The target is the replication initiation control protein YabA from Lactiplantibacillus plantarum.

Target sequence: MDKRDLYDSFGEMEQQMQQMLDKMAKLRADMTTVLEKNAELVIENEHLREHMVEIENELPKKAASTTTLSKSRQNLEKLYDEGFHVCNQFYGKRRDDDESCVFCLEVIYGERERA

Starting minibinder sequence: NDDVEEAYAELMSQRRKLPEMLEAAERLGDERGIRRARRAQRTVEELLREAEEMMAILRALRSS

Predicted starting complex, target first:
């Protein structure tokens, strides 16, 4: 390898290094955006979970007494707690980030007869 | 996440080439080339650390 070849190799290396610096800066910016969005979603999920608990307390009140669940509903509740839909529309599909689903809760805790 | 892993692989490839270039510069007595190679080594090591951190964060996010 002569000096010319070595000089050209350094030029190529430095150009590739500059490209990697730019790529890493972009990846760092994208990572920051993802982390900010993830933090927002965690807070929003906690807020939504609190609201869904309030809705759940109201649903049994309308549907009927504070009863123990039937065996079938206990099985559906277990599946729902594992993170899956039990409603007609999405049965067996994973819930997005374990969010509460009002329709699933109606299937598990709802009563047929209205007062 | 695939983009970070690709960047890591490219950085590893660049790190592997640098010792050879440093040796070539030393054989020719090219002190400027030696300094360029050593600066590149420091930059690659720092970028590798950043990429490793990003990959660890992404793995933690997927596990949660």
């Amino acid at each position: 390898m002569d000096k010319r070849d070595l000089y050209d190799s350094f030029g190529e290396m430095e150009q590739q290094m500059q490209q990697m610096l730019d790529k890493m800066a972009k990846l760092r910016a994208d990572m920051t955006t993802v982390l900010e969005k993830n933090a927002e979603l965690v807070i929003e999920n906690e807020h939504l979970r609190e609201h869904m608990v309030e809705i759940e307390n109201e649903l049994p009140k309308k549907a009927a007494s504070t009863t123990t669940l039937s065996k079938s509903r206990q099985n559906l509740e277990k599946l729902y707690d594992e993170g899956f839909h039990v409603c007609n529309q999405f049965y067996g599909k994973r819930r997005d980030d374990d969010e509460s689903c009002v329709f699933c809760l109606e299937v598990i805790y709802g009563e047929r007869e209205r007062a | 996440n695939d983009d970070v892993e690709e960047a890591y692989a490219e950085l590893m490839s660049q790190r592997r080439k640098l010792p050879e270039m440093l040796e070539a510069a030393e054989r020719l007595g090219d002190e400027r080339g030696i300094r360029r190679a050593r600066r590149a080594q420091r930059t690659v090591e720092e970028l590798l650390r950043e990429a490793e951190e990003m990959m660890a964060i992404l793995r933690a996010l997927r596990s949660s």

All structures and binding outcomes described here are computational predictions, not measurements.

## Mutant 1: Asp3→Arg + Arg36→Phe

With Asp3→Arg + Arg36→Phe, predicted binding was far weaker than for the starting design, which remained the baseline. Asp3, in the binder's first helix, had only grazed target Lys23 and Leu27. Arg36, in the second helix, had rested against target Phe10 and formed a salt bridge with target Glu14.

The mutant could not be placed reliably on the target, so its contacts were unknown. A rigid ring may have fitted poorly at position 36, or Arg3 may have been repelled by target Lys23, but neither swap was tested alone.

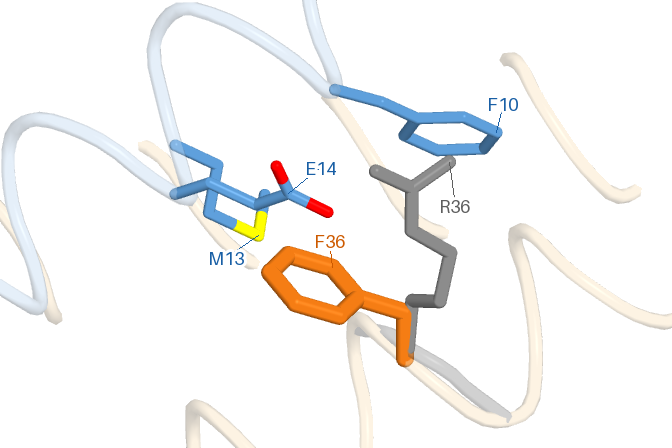
Arg36→Phe near target Phe10, Met13 and Glu14, with the old binder overlaid on the new pose, the old side chain in gray, the new one in orange and target residues in blue. The close-ups each come from a single predicted structure, whose polar contacts are dashed; the text counts only contacts that most of the models share.

## Mutant 2: Arg36→His + Val44→Phe

Arg36→His + Val44→Phe was predicted to destabilize the complex severely and was dropped. Histidine, short and mostly uncharged, was unlikely to reproduce arginine's contacts with target Phe10 and Glu14. Further along the second helix, Val44 had touched target Met17, and phenylalanine may have been too bulky for that space. With no trustworthy pose, either ring could have been responsible.

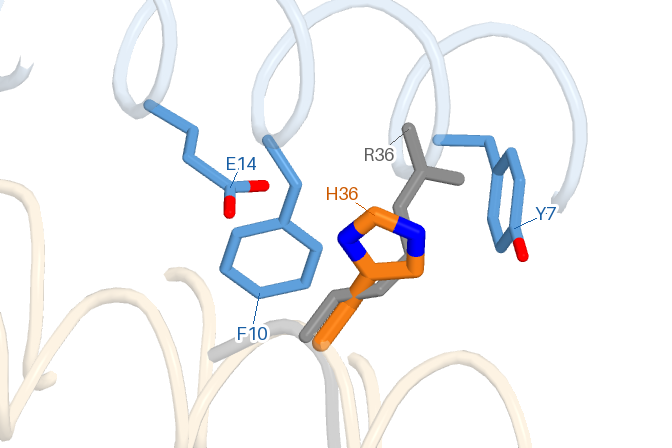
Arg36→His near target Tyr7, Phe10 and Glu14, with the old binder overlaid on the new pose.

## Mutant 3: Met21→Gln

Predicted affinity decreased with Met21→Gln, and the baseline stood. Binder Met21, in the first helix, had lain against target Ser9, Phe10 and Met13, whereas the mutant's position on the target was uncertain. Glutamine is about as long as methionine but ends in a polar amide, which is costly to bury without hydrogen-bond partners. This largely greasy patch probably offered too little compensation.

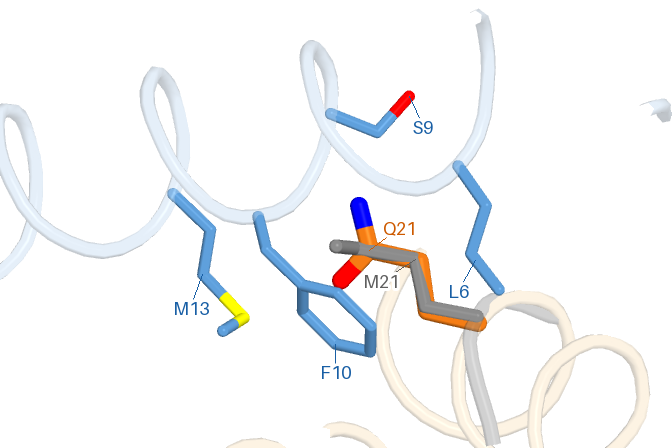
Met21→Gln near target Leu6, Ser9, Phe10 and Met13, with the old binder overlaid on the new pose.

## Mutant 4: Met21→Leu

Predicted affinity increased with Met21→Leu, and this mutant became the baseline. Leucine kept the contacts with target Phe10 and Met13 and gave up the one with target Ser9. It is fully nonpolar and has fewer rotatable bonds than methionine, so it may have covered the patch while losing less freedom. Together with the glutamine result, this suggested that the position favored a hydrophobic side chain.

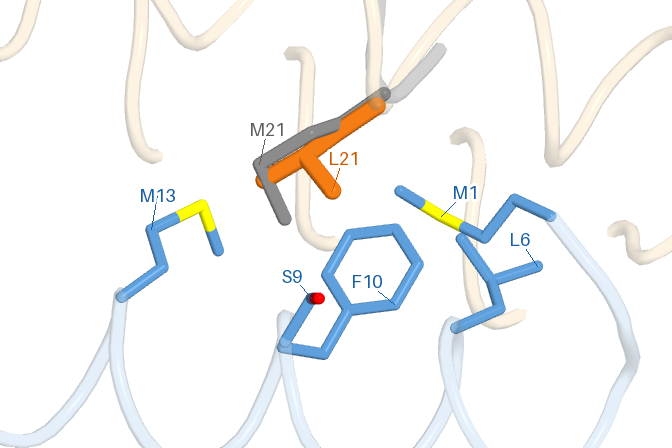
Met21→Leu with target Met1, Leu6, Ser9, Phe10 and Met13.

## Mutant 5: Glu53→Met + Ser64→Asn

Glu53→Met + Ser64→Asn was predicted to be slightly helpful, and both swaps were carried forward. Neither position 53, in the second helix, nor position 64, at the binder's tail, held a lasting contact with the target before or after. The contacts therefore did not explain the small gain.

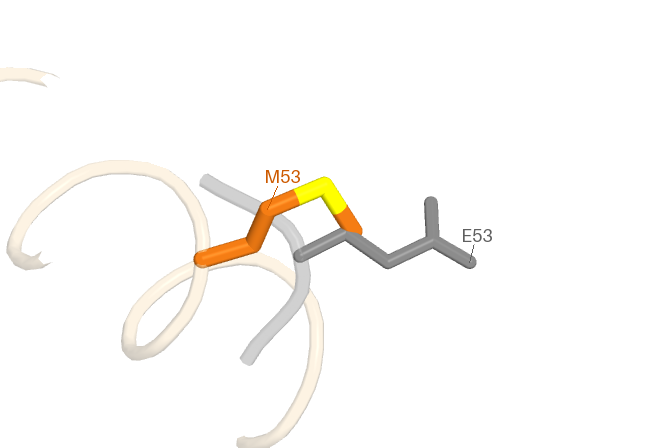
Glu53→Met, with no target residue near enough to be drawn.

## Mutant 6: Asp3→Pro + Leu18→Tyr

Asp3→Pro + Leu18→Tyr was predicted to stabilize the complex and gave the next baseline. Pro3 merely brushed target Lys23 and Leu27, as aspartate had. In the first helix, Leu18 had touched target Met13, and the larger tyrosine reached target Met17 as well. Binder Gln14 also gained a contact with target Gln16.

The ring may have covered more of the methionine surface, while proline, often tolerated at the start of a helix, may have stiffened the binder's end. The gain could not be assigned to either swap.

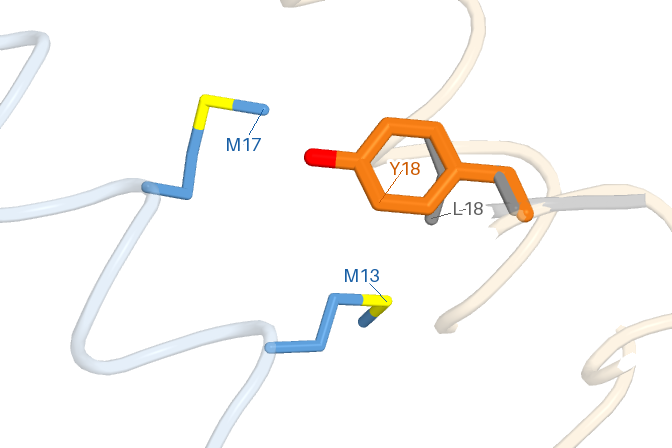
Leu18→Tyr beside target Met13 and Met17, with the old binder overlaid on the new pose.

## Mutant 7: Arg36→Glu + Ala40→Gly

Arg36→Glu + Ala40→Gly left predicted binding about the same and was not kept. Glu36 still leaned on target Phe10 but lost the salt bridge to target Glu14. Ala40, in the second helix, had contacted target Met13, while glycine only skimmed target Met17. Binder Gln14 and Lys17 now met target Met13, with Gln14 hydrogen bonding to its backbone. Binder Ala25 and Val44 lost touch with target Phe10 and Met17, respectively.

Even a charge reversal was tolerated in this pairing, so loss of the salt bridge alone was unlikely to explain mutants 1 and 2.

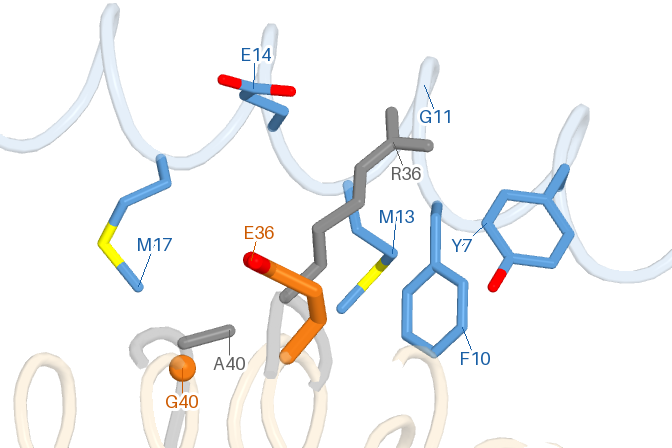
Arg36→Glu + Ala40→Gly with target Tyr7, Phe10, Gly11, Met13, Glu14 and Met17.

## Mutant 8: Glu5→Arg

Glu5→Arg was predicted to be harmless but brought no gain, so the baseline stayed. Neither side chain at this first-helix position engaged the target steadily, which probably explained why its charge mattered little. Elsewhere, binder Pro3 settled against target Leu27 and binder Leu47 against target Met20, while binder Ala7 parted from target Lys23.

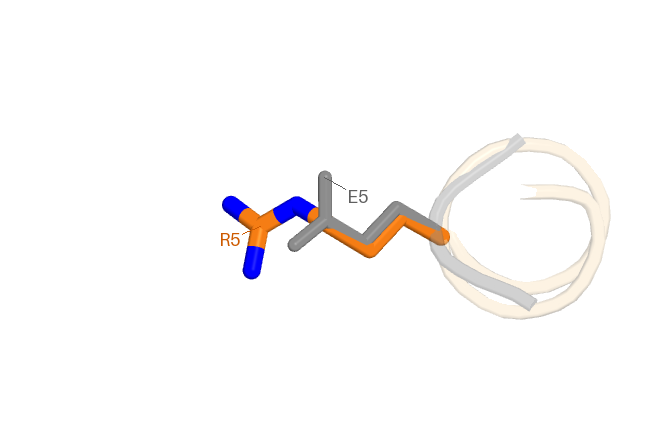
Glu5→Arg, with no target residue close enough to appear.

## Mutant 9: Ala9→Glu + Ala40→Gly

Predicted affinity hardly moved with Ala9→Glu + Ala40→Gly, and the pair was set aside. Position 9, in the first helix, had no stable target contact in either form. Gly40 again traded alanine's contact with target Met13 for a faint one with target Met17.

Binder Gln14 and Lys17 moved onto target Met13, and binder Leu21 shifted from that residue to target Leu6. Binder Ala7 and Gln14 lost their respective contacts with target Lys23 and Gln16. Gains and losses may have roughly cancelled.

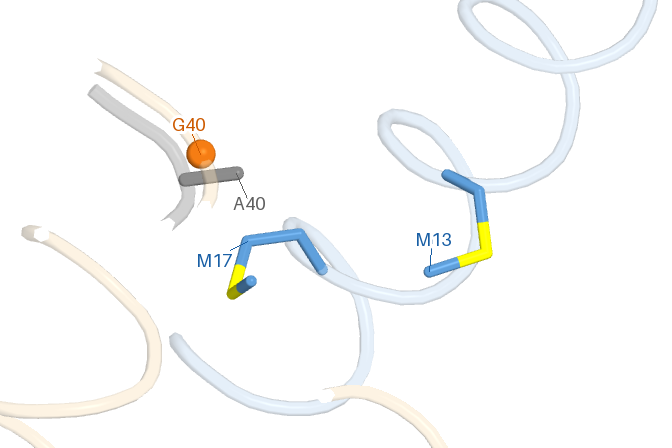
Ala40→Gly beside target Met13 and Met17.

## Mutant 10: Tyr18→Leu + Ala51→Tyr

Tyr18→Leu + Ala51→Tyr was predicted to be very harmful and was discarded. Binder Tyr18 had covered target Met13 and Met17, and Ala51, in the second helix, had just reached target Met24. No dependable pose emerged for the mutant. Because earlier baselines had accommodated Leu18, the likelier cause was crowding by tyrosine at position 51, although that swap was not isolated.

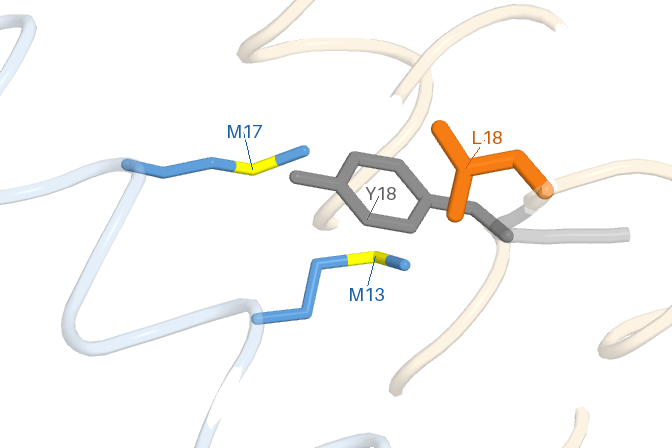
Tyr18→Leu beside target Met13 and Met17.

## Mutant 11: Gln14→Met

With Gln14→Met, predicted binding was essentially unchanged, and the baseline held. Gln14, in the first helix, had touched target Gln16 and hydrogen bonded to its backbone. Methionine lost that bond but spread across target Gln16, Met17 and Met20.

Binder Tyr18 gained hydrogen bonds to target Gln16 and the backbone of target Met13, and binder Leu21 reached target Ser9. However, binder Tyr18 and Val44 both left target Met17, and binder Ala7 left target Lys23. The methionine seemed to redistribute contacts without improving the overall fit.

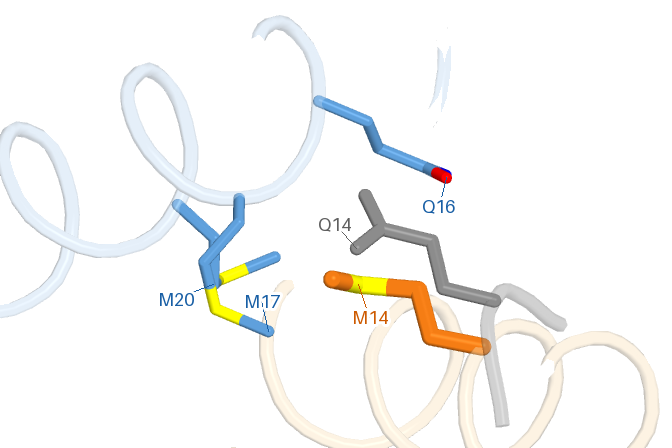
Gln14→Met with target Gln16, Met17 and Met20.

## Mutant 12: Gln14→Met + Tyr18→Leu

Gln14→Met + Tyr18→Leu was predicted to be neutral and was not adopted. Met14 lay against target Gln16 and Met17 without glutamine's hydrogen bond, while Leu18 kept target Met13 but no longer reached Met17. Binder Ile57 picked up target Met31, and binder Ala7 lost target Lys23.

Tyrosine thus appeared dispensable at position 18, at least with Met14 present. This added to the suspicion that Tyr51 had been the problem in mutant 10.

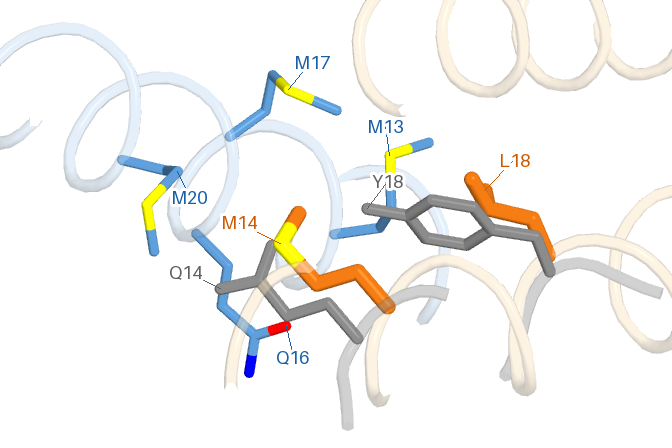
Gln14→Met + Tyr18→Leu with target Met13, Gln16, Met17 and Met20.

## Mutant 13: Gln14→Met + Arg36→Leu

Predicted affinity stayed level with Gln14→Met + Arg36→Leu, leaving the baseline in place. Met14 again exchanged a hydrogen bond for broader contact across target Gln16, Met17 and Met20. Leu36 remained against target Phe10 but could not form the salt bridge. Binder Pro3 and Leu28 gained contacts with target Leu27 and Asp2, respectively, and binder Tyr18 hydrogen bonded to target Gln16. Binder Ala7 and Val44 drew away from target Lys23 and Met17.

Arginine, glutamate and leucine at position 36 had all reached target Phe10, suggesting that their nonpolar carbons mattered more than their charge.

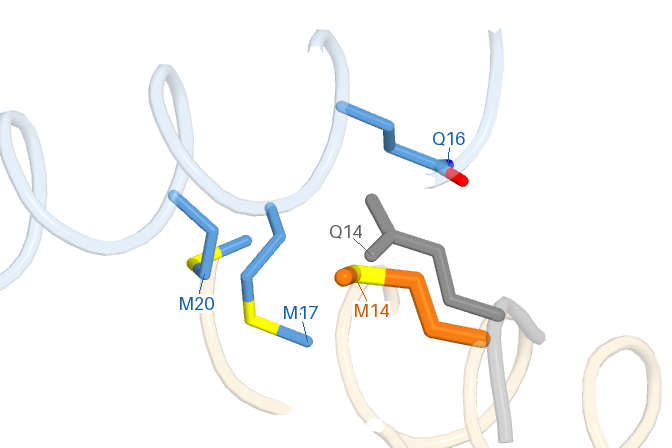
Gln14→Met beside target Gln16, Met17 and Met20.

## Mutant 14: Leu47→Met

Leu47→Met was predicted neither to stabilize nor to destabilize the complex, so leucine was retained. This second-helix residue had sat against target Leu21 and Met24, and methionine added target Met20. Binder Met53 and Ala56 also met target Leu79, and binder Ala60 met target Ser72, while binder Val4 and Val44 lost target Leu27 and Met17, respectively. Either hydrophobic side chain seemed adequate for this nonpolar stretch.

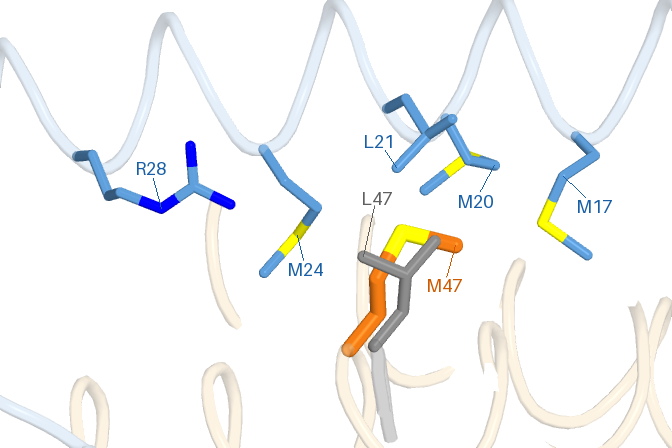
Leu47→Met with target Met17, Met20, Leu21, Met24 and Arg28.

## Mutant 15: Leu61→Gln

Leu61→Gln made predicted binding weaker and was rejected. Near the end of the second helix, Leu61 had contacted target Leu76. Glutamine instead lay against target Leu35 and hydrogen bonded to target Asn38. Binder Ile57 replaced binder Leu58 on target Met31, binder Ala24 gained target Leu6, and binder Ala7 lost target Lys23. The new hydrogen bond may not have repaid the cost of removing water from an amide and giving up a hydrophobic contact.

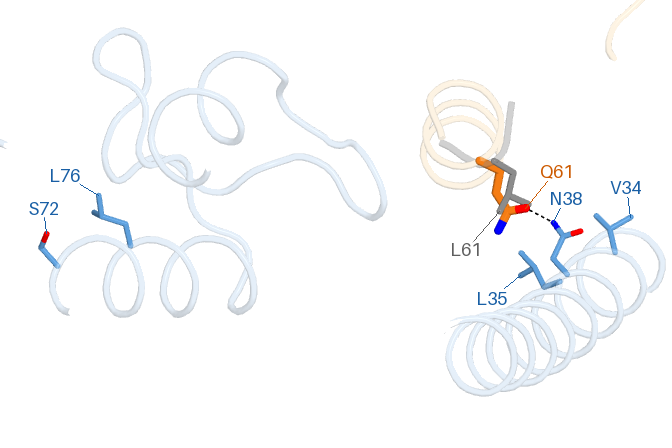
Leu61→Gln with target Val34, Leu35, Asn38, Ser72 and Leu76.

## Mutant 16: Ala40→Gly

On its own, Ala40→Gly slightly increased predicted affinity and entered the baseline. Glycine gave up alanine's contact with target Met13 and only grazed target Met17. Binder Gln14 and Lys17 closed onto target Met13, binder Leu21 moved from there to target Leu6, and binder Ala25 lost target Phe10.

Glycine usually costs helix stability, but removing the methyl group may have let the first helix settle around target Met13. Any benefit was small, since mutants 7 and 9 had carried the same swap without a net gain.

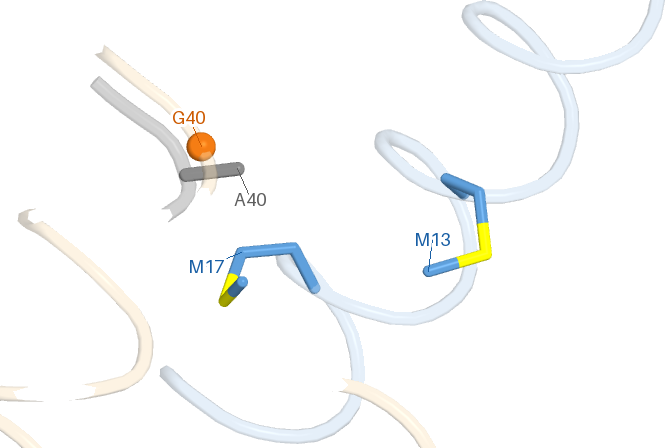
Ala40→Gly with target Met13 and Met17.

## The final design and its lessons

Mutant 16 was the best design overall, carrying Asp3→Pro + Leu18→Tyr + Met21→Leu + Ala40→Gly + Glu53→Met + Ser64→Asn. Its predicted binding was far stronger than that of the starting design, although confidence in the modelled interface was moderate.

Final sequence: NDPVEEAYAELMSQRRKYPELLEAAERLGDERGIRRARRGQRTVEELLREAEMMMAILRALRSN

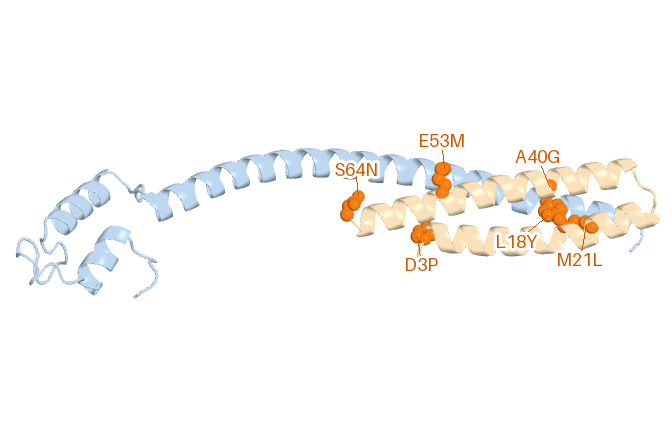
The whole final complex, with the target in pale blue, the binder in pale orange and the side chains that differ from the start as orange spheres.

The predictions favored two binder helices laying nonpolar side chains along a methionine-rich target helix. In the first, binder Leu21 covered target Met1, Leu6 and Phe10, while binder Gln14, Lys17 and Tyr18 surrounded target Met13. Binder Leu11 met target Met20, and binder Val4 met target Leu27. In the second, binder Val44, Leu47, Met54, Ile57, Leu58 and Leu61 followed the target's hydrophobic stripe from Met17 to Leu35. Binder Glu10, Arg36 and Glu50 formed salt bridges with target Lys23, Glu14 and Arg28, respectively, though the Arg36 bridge appeared dispensable.

The clearest predicted preferences were for leucine at binder position 21, over methionine and especially glutamine, and for leucine over glutamine at 61. Glycine had a slight edge at 40. Position 47 accepted leucine or methionine, 14 accepted glutamine or methionine, and 18 accepted tyrosine or, alongside Met14, leucine. Position 36 tolerated non-aromatic side chains of differing charge that reached target Phe10. The predictions argued against polar amides at binder positions 21 and 61 and, less certainly because those swaps came only in pairs, against aromatic rings at 36, 44 and 51.